# Mutating a nanobody against a Clostridioides difficile sigma factor

The target is a sigma factor from Clostridioides difficile, or possibly one domain of it. Sigma factors direct bacterial RNA polymerase to promoters. The site is a mostly helical surface where hydrophobic side chains lie among charged and polar ones.

Target sequence: MDKNKMLKTLVRKAQSGDELAFNDILNVLDKEIKINASIYAKYLEGIFEKDDLIAEAQAGLWKSIMNYKIEIEYVSAYFQKVIKNNILRLVNKSKTQKFTNEILVLNK

The binder is a 120-residue nanobody, numbered sequentially along its chain rather than by an antibody scheme.

Starting nanobody: QVQLVESGGGLVQAGGSLRLSCAASGSIFEDLYLGWYRQAPGKQREVVATSFGGGDTYYADSVKGRFTISRDNDKNTVDLQMNNLKPEDTADYYCRAMERRPSGRYGFYWGQGTQVTVSS

Co-folded model of the target and the binder:
């Protein structure tokens, strides 16, 4: 079964409350999640750990699974975008915190 | 272990309102993803509403605009306000929690359920 067909099946099960389905989706996407988290984690040392980025991607995937529409033909590509975008959102949030701290230092 | 206790079910007339509450214990409440599911007699269980923890929510199409999910971090409860109830809303309603474990896998916990009957 190709990855896209497998993910579509698991999404339907997860939407209906199948407890194993979400964890199975995470297993299917494990490499993509870990690769993206590793890329950005070293730029965020001291603010976020790699697992924080993984957790953020997983939270985004769960939200996207519940909102999934059958019209999304290439669900694997869609979820890969969700992974990247949710990690980047956390990265951008950390830049805002650094900027806020820099303003406080400059105003002294 | 997460423990969930539902309350607030009962008999209500069509067009009426009911508020379900789910008390959660055994974990940090703010770390839980919480939702409501229902199962009508002879039907498969279905999602009603989900709270994602950041203020984002999901509602099944059949309940959008009528049901509202909300959290109370002070009481450690997740509530389902059900307005304009219809006979087709008659079901057992279940609270579900989803908790991220240290392994990176998710655990799932269900309450015992509370029955809602909507009379015509």
């Amino acid at each position: 079964m190709d990855k896209n067909k497998m993910l579509k099946t698991l999404v339907r099960k997860a939407q209906s409350g199948d407890e194993l389905a979400f964890n199975d989706i995470l297993n299917v996407l494990d490499k993509e999640i870990k690769i993206n988290a590793s890329i950005y984690a070293k730029y965020l040392e001291g603010i976020f750990e790699k697992d924080d980025l993984i957790a953020e991607a997983q939270a985004g995937l769960w939200k996207s699974i519940m909102n999934y529409k059958i019209e999304i033909e290439y669900v694997s590509a869609y979820f890969q975008k969700v992974i990247k975008n949710n990690i980047l959102r956390l990265v951008n949030k950390s830049k805002t915190q650094k900027f806020t701290n820099e303003i406080l230092v400059l105003n002294k | 272990q997460v423990q969930l206790v539902e309350s607030g079910g009962g008999l209500v007339q069509a067009g009426g309102s009911l508020r379900l509450s789910c008390a959660a214990s055994g974990s940090i409440f703010e770390d839980l993803y919480l939702g409501w599911y229902r199962q009508a007699p002879g039907k498969q269980r279905e999602v009603v509403a989900t709270s994602f923890g950041g203020g984002d929510t999901y509602y099944a199409d059949s309940v959008k605009g009528r049901f509202t999910i909300s959290r109370d971090n002070d009481k450690n409860t997740v509530d389902l306000q059900m307005n304009n109830l219809k006979p087709e809303d008659t079901a057992d309603y279940y609270c579900r929690a989803m908790e991220r474990r240290p392994s990176g896998r998710y655990g799932f916990y269900w309450g015992q359920g509370t029955q809602v009957t909507v009379s015509s």

At the outset, the nanobody's CDR3 loop lies against target residues that include E19, F22, D51 and Q58. CDR1 touches the target's W62, and CDR2 covers W62, K63 and M66. Every structure and binding outcome here is a computational prediction, and none comes from an experiment.

Each design mutates the best sequence so far, called the template, and is compared with it. Mutated positions always belong to the nanobody.

## 1. R to E at position 100

R100 in CDR3 forms a salt bridge with the target's D51, packs against A55 and hydrogen-bonds to Q58. Changing it to glutamate is computed to be strongly unfavorable, and the model cannot place the nanobody with confidence. The likely reason is that an attraction to D51 becomes a repulsion between two acids. The starting sequence remains the template.

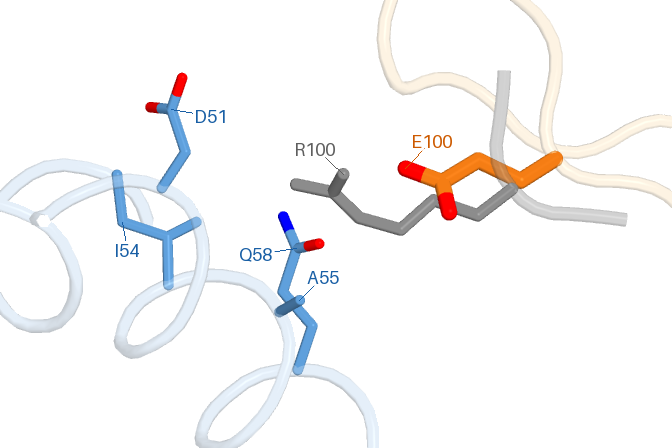
R to E at position 100 near target D51, A55 and Q58, with the old side chain in gray, the new one in orange and target residues in blue. Dashes in these pictures mark polar contacts in a single prediction; the text goes by what most predictions agree on, which may be fewer bonds.

## 2. F to W at position 108

F108, also in CDR3, rests on the target's E19 and F22. Tryptophan here is expected to reduce affinity sharply, so the mutation is dropped. No reliable pose emerges. The side chain is still aromatic, but its larger double ring may not fit the space.

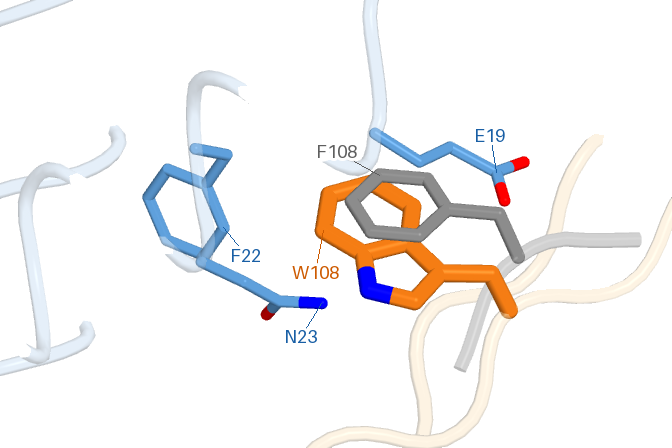
F to W at position 108, beside target E19, F22 and N23.

## 3. Y to V at position 33 and F to Y at position 108

Y33 in CDR1 packs against the target's W62, while F108 contacts E19 and F22. Together, the mutations are computed to be highly unfavorable and are discarded. The binding mode becomes uncertain. Valine may offer W62 too little, or the added hydroxyl at 108 may be hard to accommodate, but this design cannot separate the two.

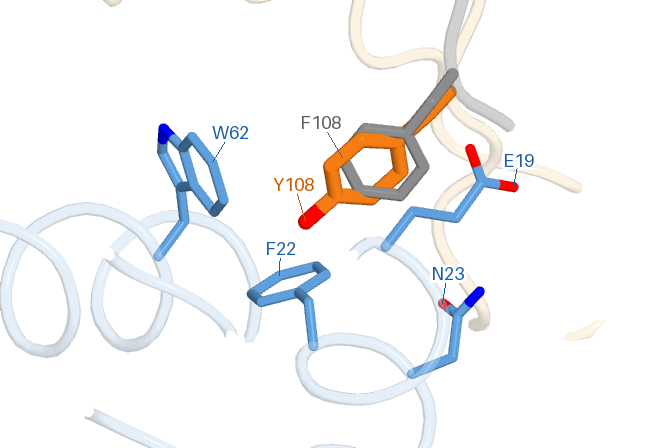
F to Y at position 108, with target E19, F22, N23 and W62.

## 4. F to Y at position 52 and F to D at position 108

F52 in CDR2 lies across the target's W62, K63 and M66, and F108 sits on E19 and F22. A large drop in affinity is expected for this pair, which leaves the template as it is. The model finds no convincing complex. Aspartate would remove a ring from F22 and bring a negative charge near E19, though the tyrosine could also contribute.

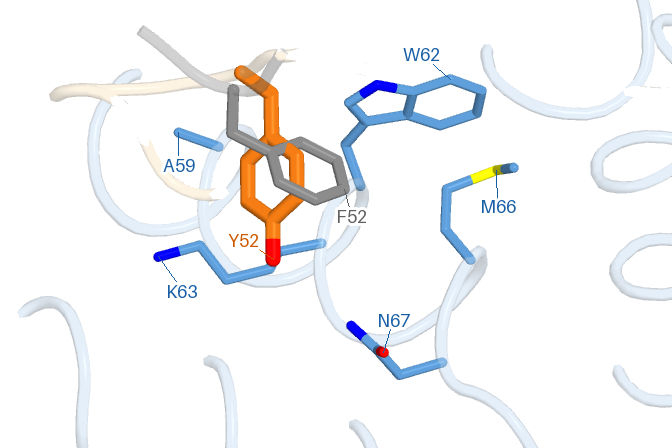
F to Y at position 52, overlaid on the earlier design's pose near target W62, K63 and M66.

## 5. G to R at position 104

G104 in CDR3 hydrogen-bonds to the target's Q58 through its backbone. Arginine proves strongly unfavorable in the computation and is not kept. With no dependable pose, the cause is open. Glycine can adopt backbone angles that other residues resist, so the loop may need that freedom, or simply lack room for a long side chain.

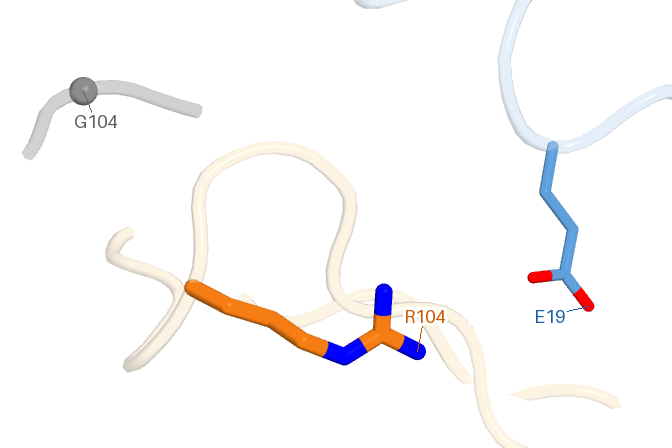
G to R at position 104, superimposed on the earlier design's pose with target E19.

## 6. D to G at position 56

D56 in CDR2 packs against the target's K63 and forms a salt bridge with it. Removing the side chain is expected to reduce affinity greatly, and the aspartate stays. The nanobody's placement is no longer clear. Losing the charge pair is a plausible cause, and glycine may also loosen the loop.

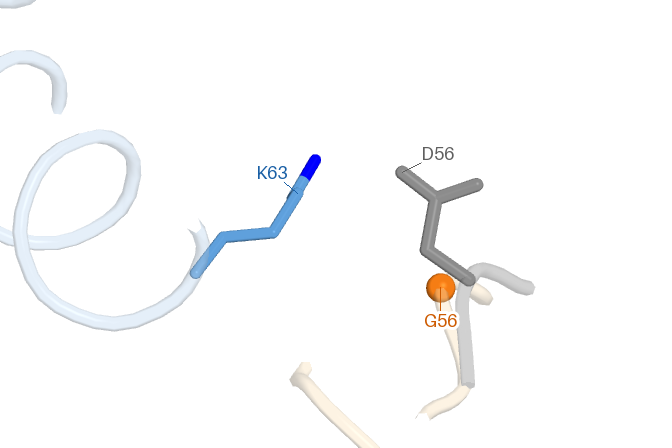
D to G at position 56, laid onto the earlier design's pose beside target K63.

## 7. R to N at position 100

This design exchanges the arginine that contacts the target's D51, A55 and Q58 for a short, neutral amide. The result is computed to be very unfavorable, again without a trustworthy pose, and is set aside. Asparagine would not repel D51, which suggests that the position needs arginine's positive charge, its reach, or both.

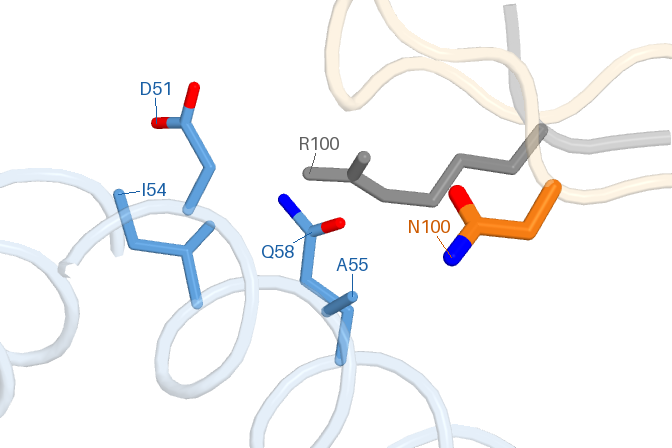
R to N at position 100, with target D51, I54, A55 and Q58.

## 8. R to L at position 101

R101 in CDR3 makes no consistent contact with the target. Leucine is expected to enhance affinity, and this design becomes the template. L101 makes no consistent contact either, although a salt bridge appears elsewhere, between the nanobody's D61 and the target's K69. The local contacts do not explain the gain, which may come indirectly through loop shape or charge.

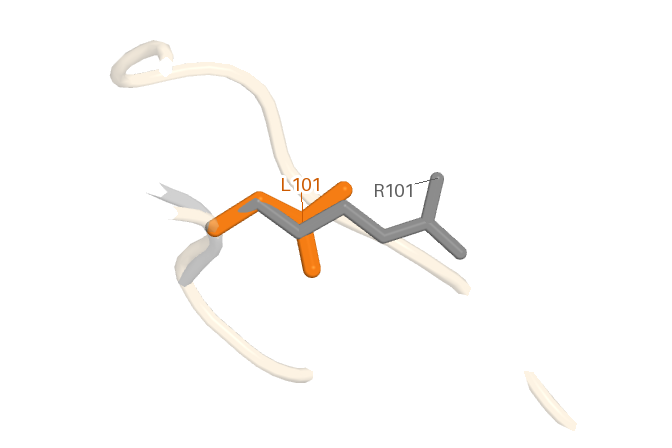
R to L at position 101, with no target residue near enough to draw.

## 9. Y to F at position 58 and Y to E at position 106

Y58 in CDR2 packs on the target's M66 and N67. Y106 in CDR3 packs on F22, L26 and Q58, hydrogen-bonds to Q58, and bonds to N23 through its backbone. The double mutation is computed to be strongly unfavorable and is not carried forward. No well-defined complex results. Trading a ring for a charge beside hydrophobic F22 and L26 is the more drastic change and the likelier cause, though it is not tested alone.

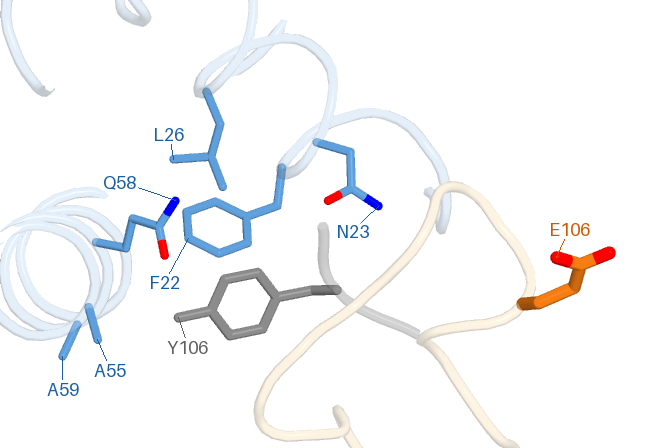
Y to E at position 106, overlaid on the earlier design's pose among target F22, N23, L26 and Q58.

## 10. M to V at position 98 and F to R at position 108

M98 in CDR3 touches both F22 and W62 of the target, and F108 shares F22 while also contacting E19. Affinity is expected to fall steeply with these mutations, so neither is kept. The model settles on no pose. Valine is shorter than methionine and arginine is charged, so either could disrupt the hydrophobic packing around F22.

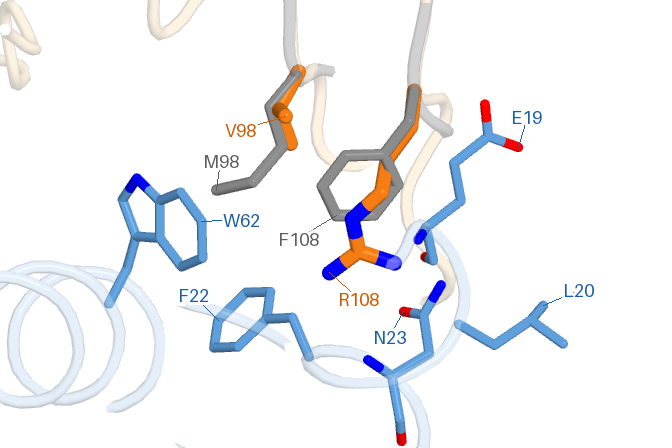
F to R at position 108 and M to V at position 98, placed on the earlier design's pose near target E19, F22 and W62.

## 11. G to P at position 53 and Y to F at position 58

Both positions are in CDR2, where G53 only grazes the target's K63 and Y58 lies against M66 and N67. This pair is computed to be favorable and joins L101 in the new template.

F58 keeps both contacts, so the hydroxyl seems dispensable, which also points to position 106 as the trouble in design 9. P53 has no lasting target contact but may stiffen the loop. Elsewhere, the nanobody's Y33 gains packing on the target's A59, and G104 loses its backbone bond to Q58. Neither mutation can be credited alone.

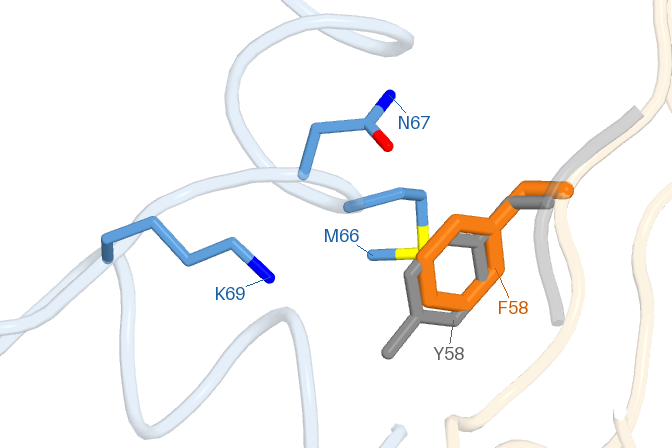
Y to F at position 58, next to target M66, N67 and K69.

## 12. F to Y at position 52 and Y to F at position 106

In the current template, F52 packs on the target's W62 and K63. Y106 packs on F22, L26 and Q58, with hydrogen bonds to Q58 and N23. Adding one hydroxyl and removing another is expected to reduce affinity substantially, and the template stands.

Both rings keep their packing partners, and the backbone bond to N23 survives, but F106 cannot make the side-chain bond to Q58. That loss is a plausible explanation, although a cost from Y52 cannot be excluded.

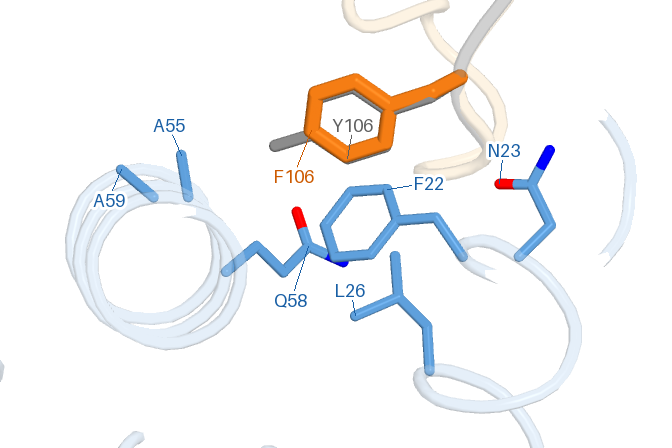
Y to F at position 106, surrounded by target F22, N23, L26 and Q58.

## 13. T to I at position 50

T50 in CDR2 touches the target's M66. Isoleucine is computed to be unfavorable and is not adopted. It reaches W62 as well as M66, while the nanobody's framework residue Q44 loses a hydrogen bond to the target's S16. The extra bulk may shift how the nanobody sits, so more hydrophobic contact is not automatically a gain.

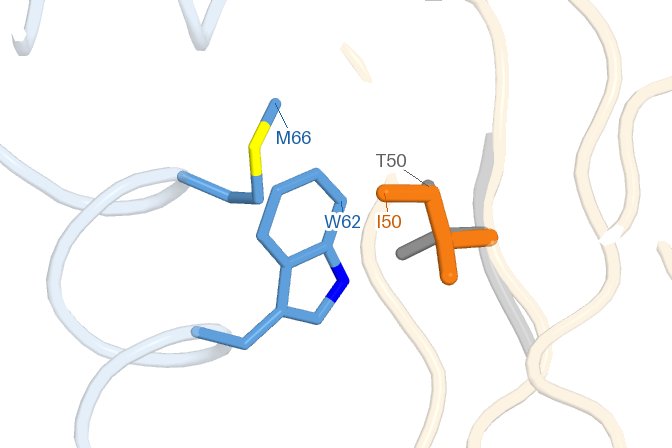
T to I at position 50, beside target W62 and M66.

## 14. G to S at position 107

G107 in CDR3 has no regular contact with the target. Serine is expected to leave affinity about the same, so the template keeps its glycine. S107 also stays clear of the target, which may be why it is tolerated. The backbone bond from G104 to the target's Q58 returns without evident benefit.

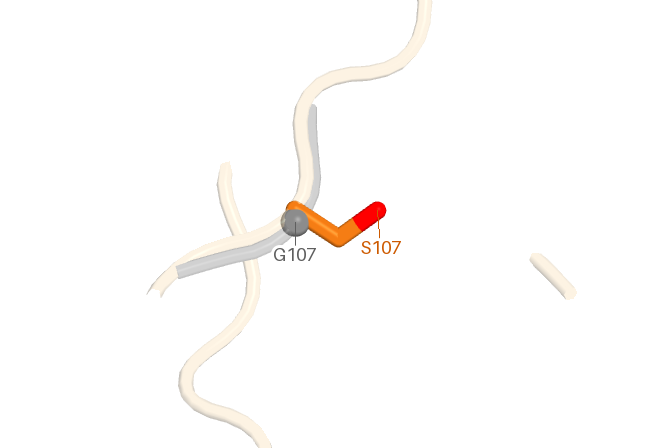
G to S at position 107, where no target residue is close enough to show.

## 15. R to M at position 100

R100 still pairs with the target's D51 and contacts A55 and Q58. Methionine is computed to be highly unfavorable, yields no credible pose and is rejected. It retains much of arginine's length but lacks the charge and hydrogen-bond donors. Taken with glutamate and asparagine, this suggests that arginine's charged tip is what matters.

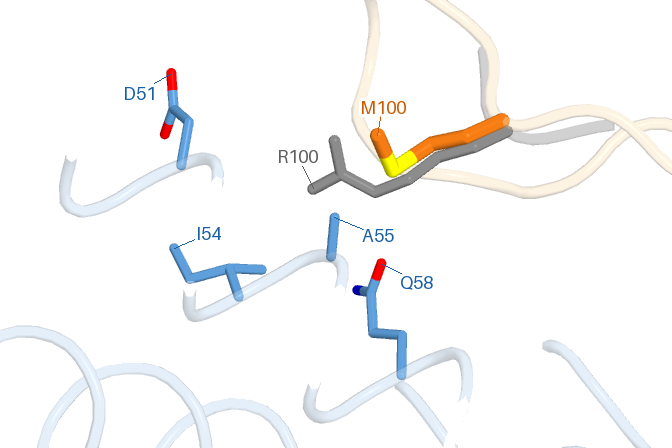
R to M at position 100, near target D51, A55 and Q58.

## 16. F to P at position 52 and F to Y at position 108

F52 packs on the target's W62 and K63, and F108 on E19 and F22. These mutations are expected to reduce affinity severely, and both phenylalanines stay. The predicted placement is unreliable. Proline would remove a ring and put two prolines in a row in CDR2. Tyrosine at 108 has now appeared in two poorly faring pairs, but never alone.

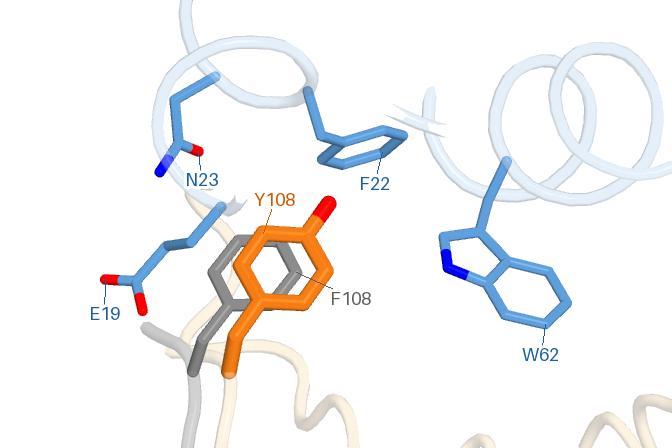
F to Y at position 108, alongside target E19, F22, N23 and W62.

## 17. Y to D at position 33

Y33 in CDR1 now packs on the target's A59 and W62. Aspartate is computed to be favorable, and the mutation is kept.

D33 still packs against W62 and adds a hydrogen bond to it, presumably through the indole NH. The valine in design 3 could not offer such a bond, so it may be the source of the gain. The interface also adjusts: F108 gains packing on the target's G17 and a backbone bond to E19, while the nanobody's Q44 and W110 lose their bonds to S16 and E19, respectively.

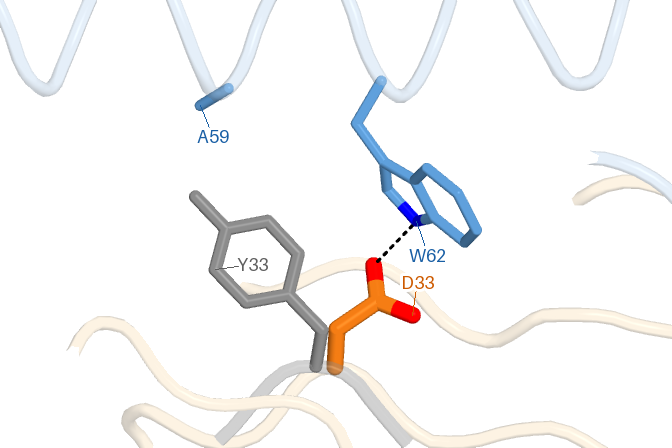
Y to D at position 33, with target A59 and W62.

## The final design

Design 17 is the best overall, carrying Y to D at position 33, G to P at position 53, Y to F at position 58 and R to L at position 101. It is expected to have much higher affinity than the starting nanobody, and its interface is predicted with confidence.

Final nanobody: QVQLVESGGGLVQAGGSLRLSCAASGSIFEDLDLGWYRQAPGKQREVVATSFPGGDTFYADSVKGRFTISRDNDKNTVDLQMNNLKPEDTADYYCRAMERLPSGRYGFYWGQGTQVTVSS

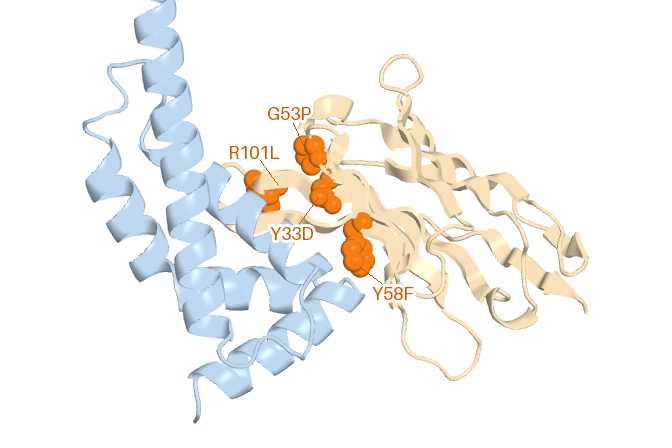
The final complex, with the target in pale blue, the nanobody in pale orange and the side chains that differ from the start as orange spheres.

## What this target wants from a binder

The predictions favor hydrophobic cover for the target's F22, L26, W62 and M66, supplied by the nanobody's F52, F58, M98, Y106 and F108. Phenylalanine is preferred at 108, where even tryptophan is unfavorable. The evidence for F52, M98 and Y106 is less direct because it comes from paired mutations. Framework residues Y37, R45 and W110 complete the modelled interface around the target's S16 and G17.

Around that core, the predictions favor specific polar partners: arginine at 100 for the target's D51 and Q58, aspartate at 56 for K63, aspartate at 33 for W62, and probably the hydroxyl of Y106 for Q58. Away from direct contact, they support leucine at 101 and proline at 53, the latter tested only together with F58.

They argue against removing the salt bridges at 56 and 100, replacing the rings at 106 or 108 with charged side chains, and adding bulk at 50 or 104.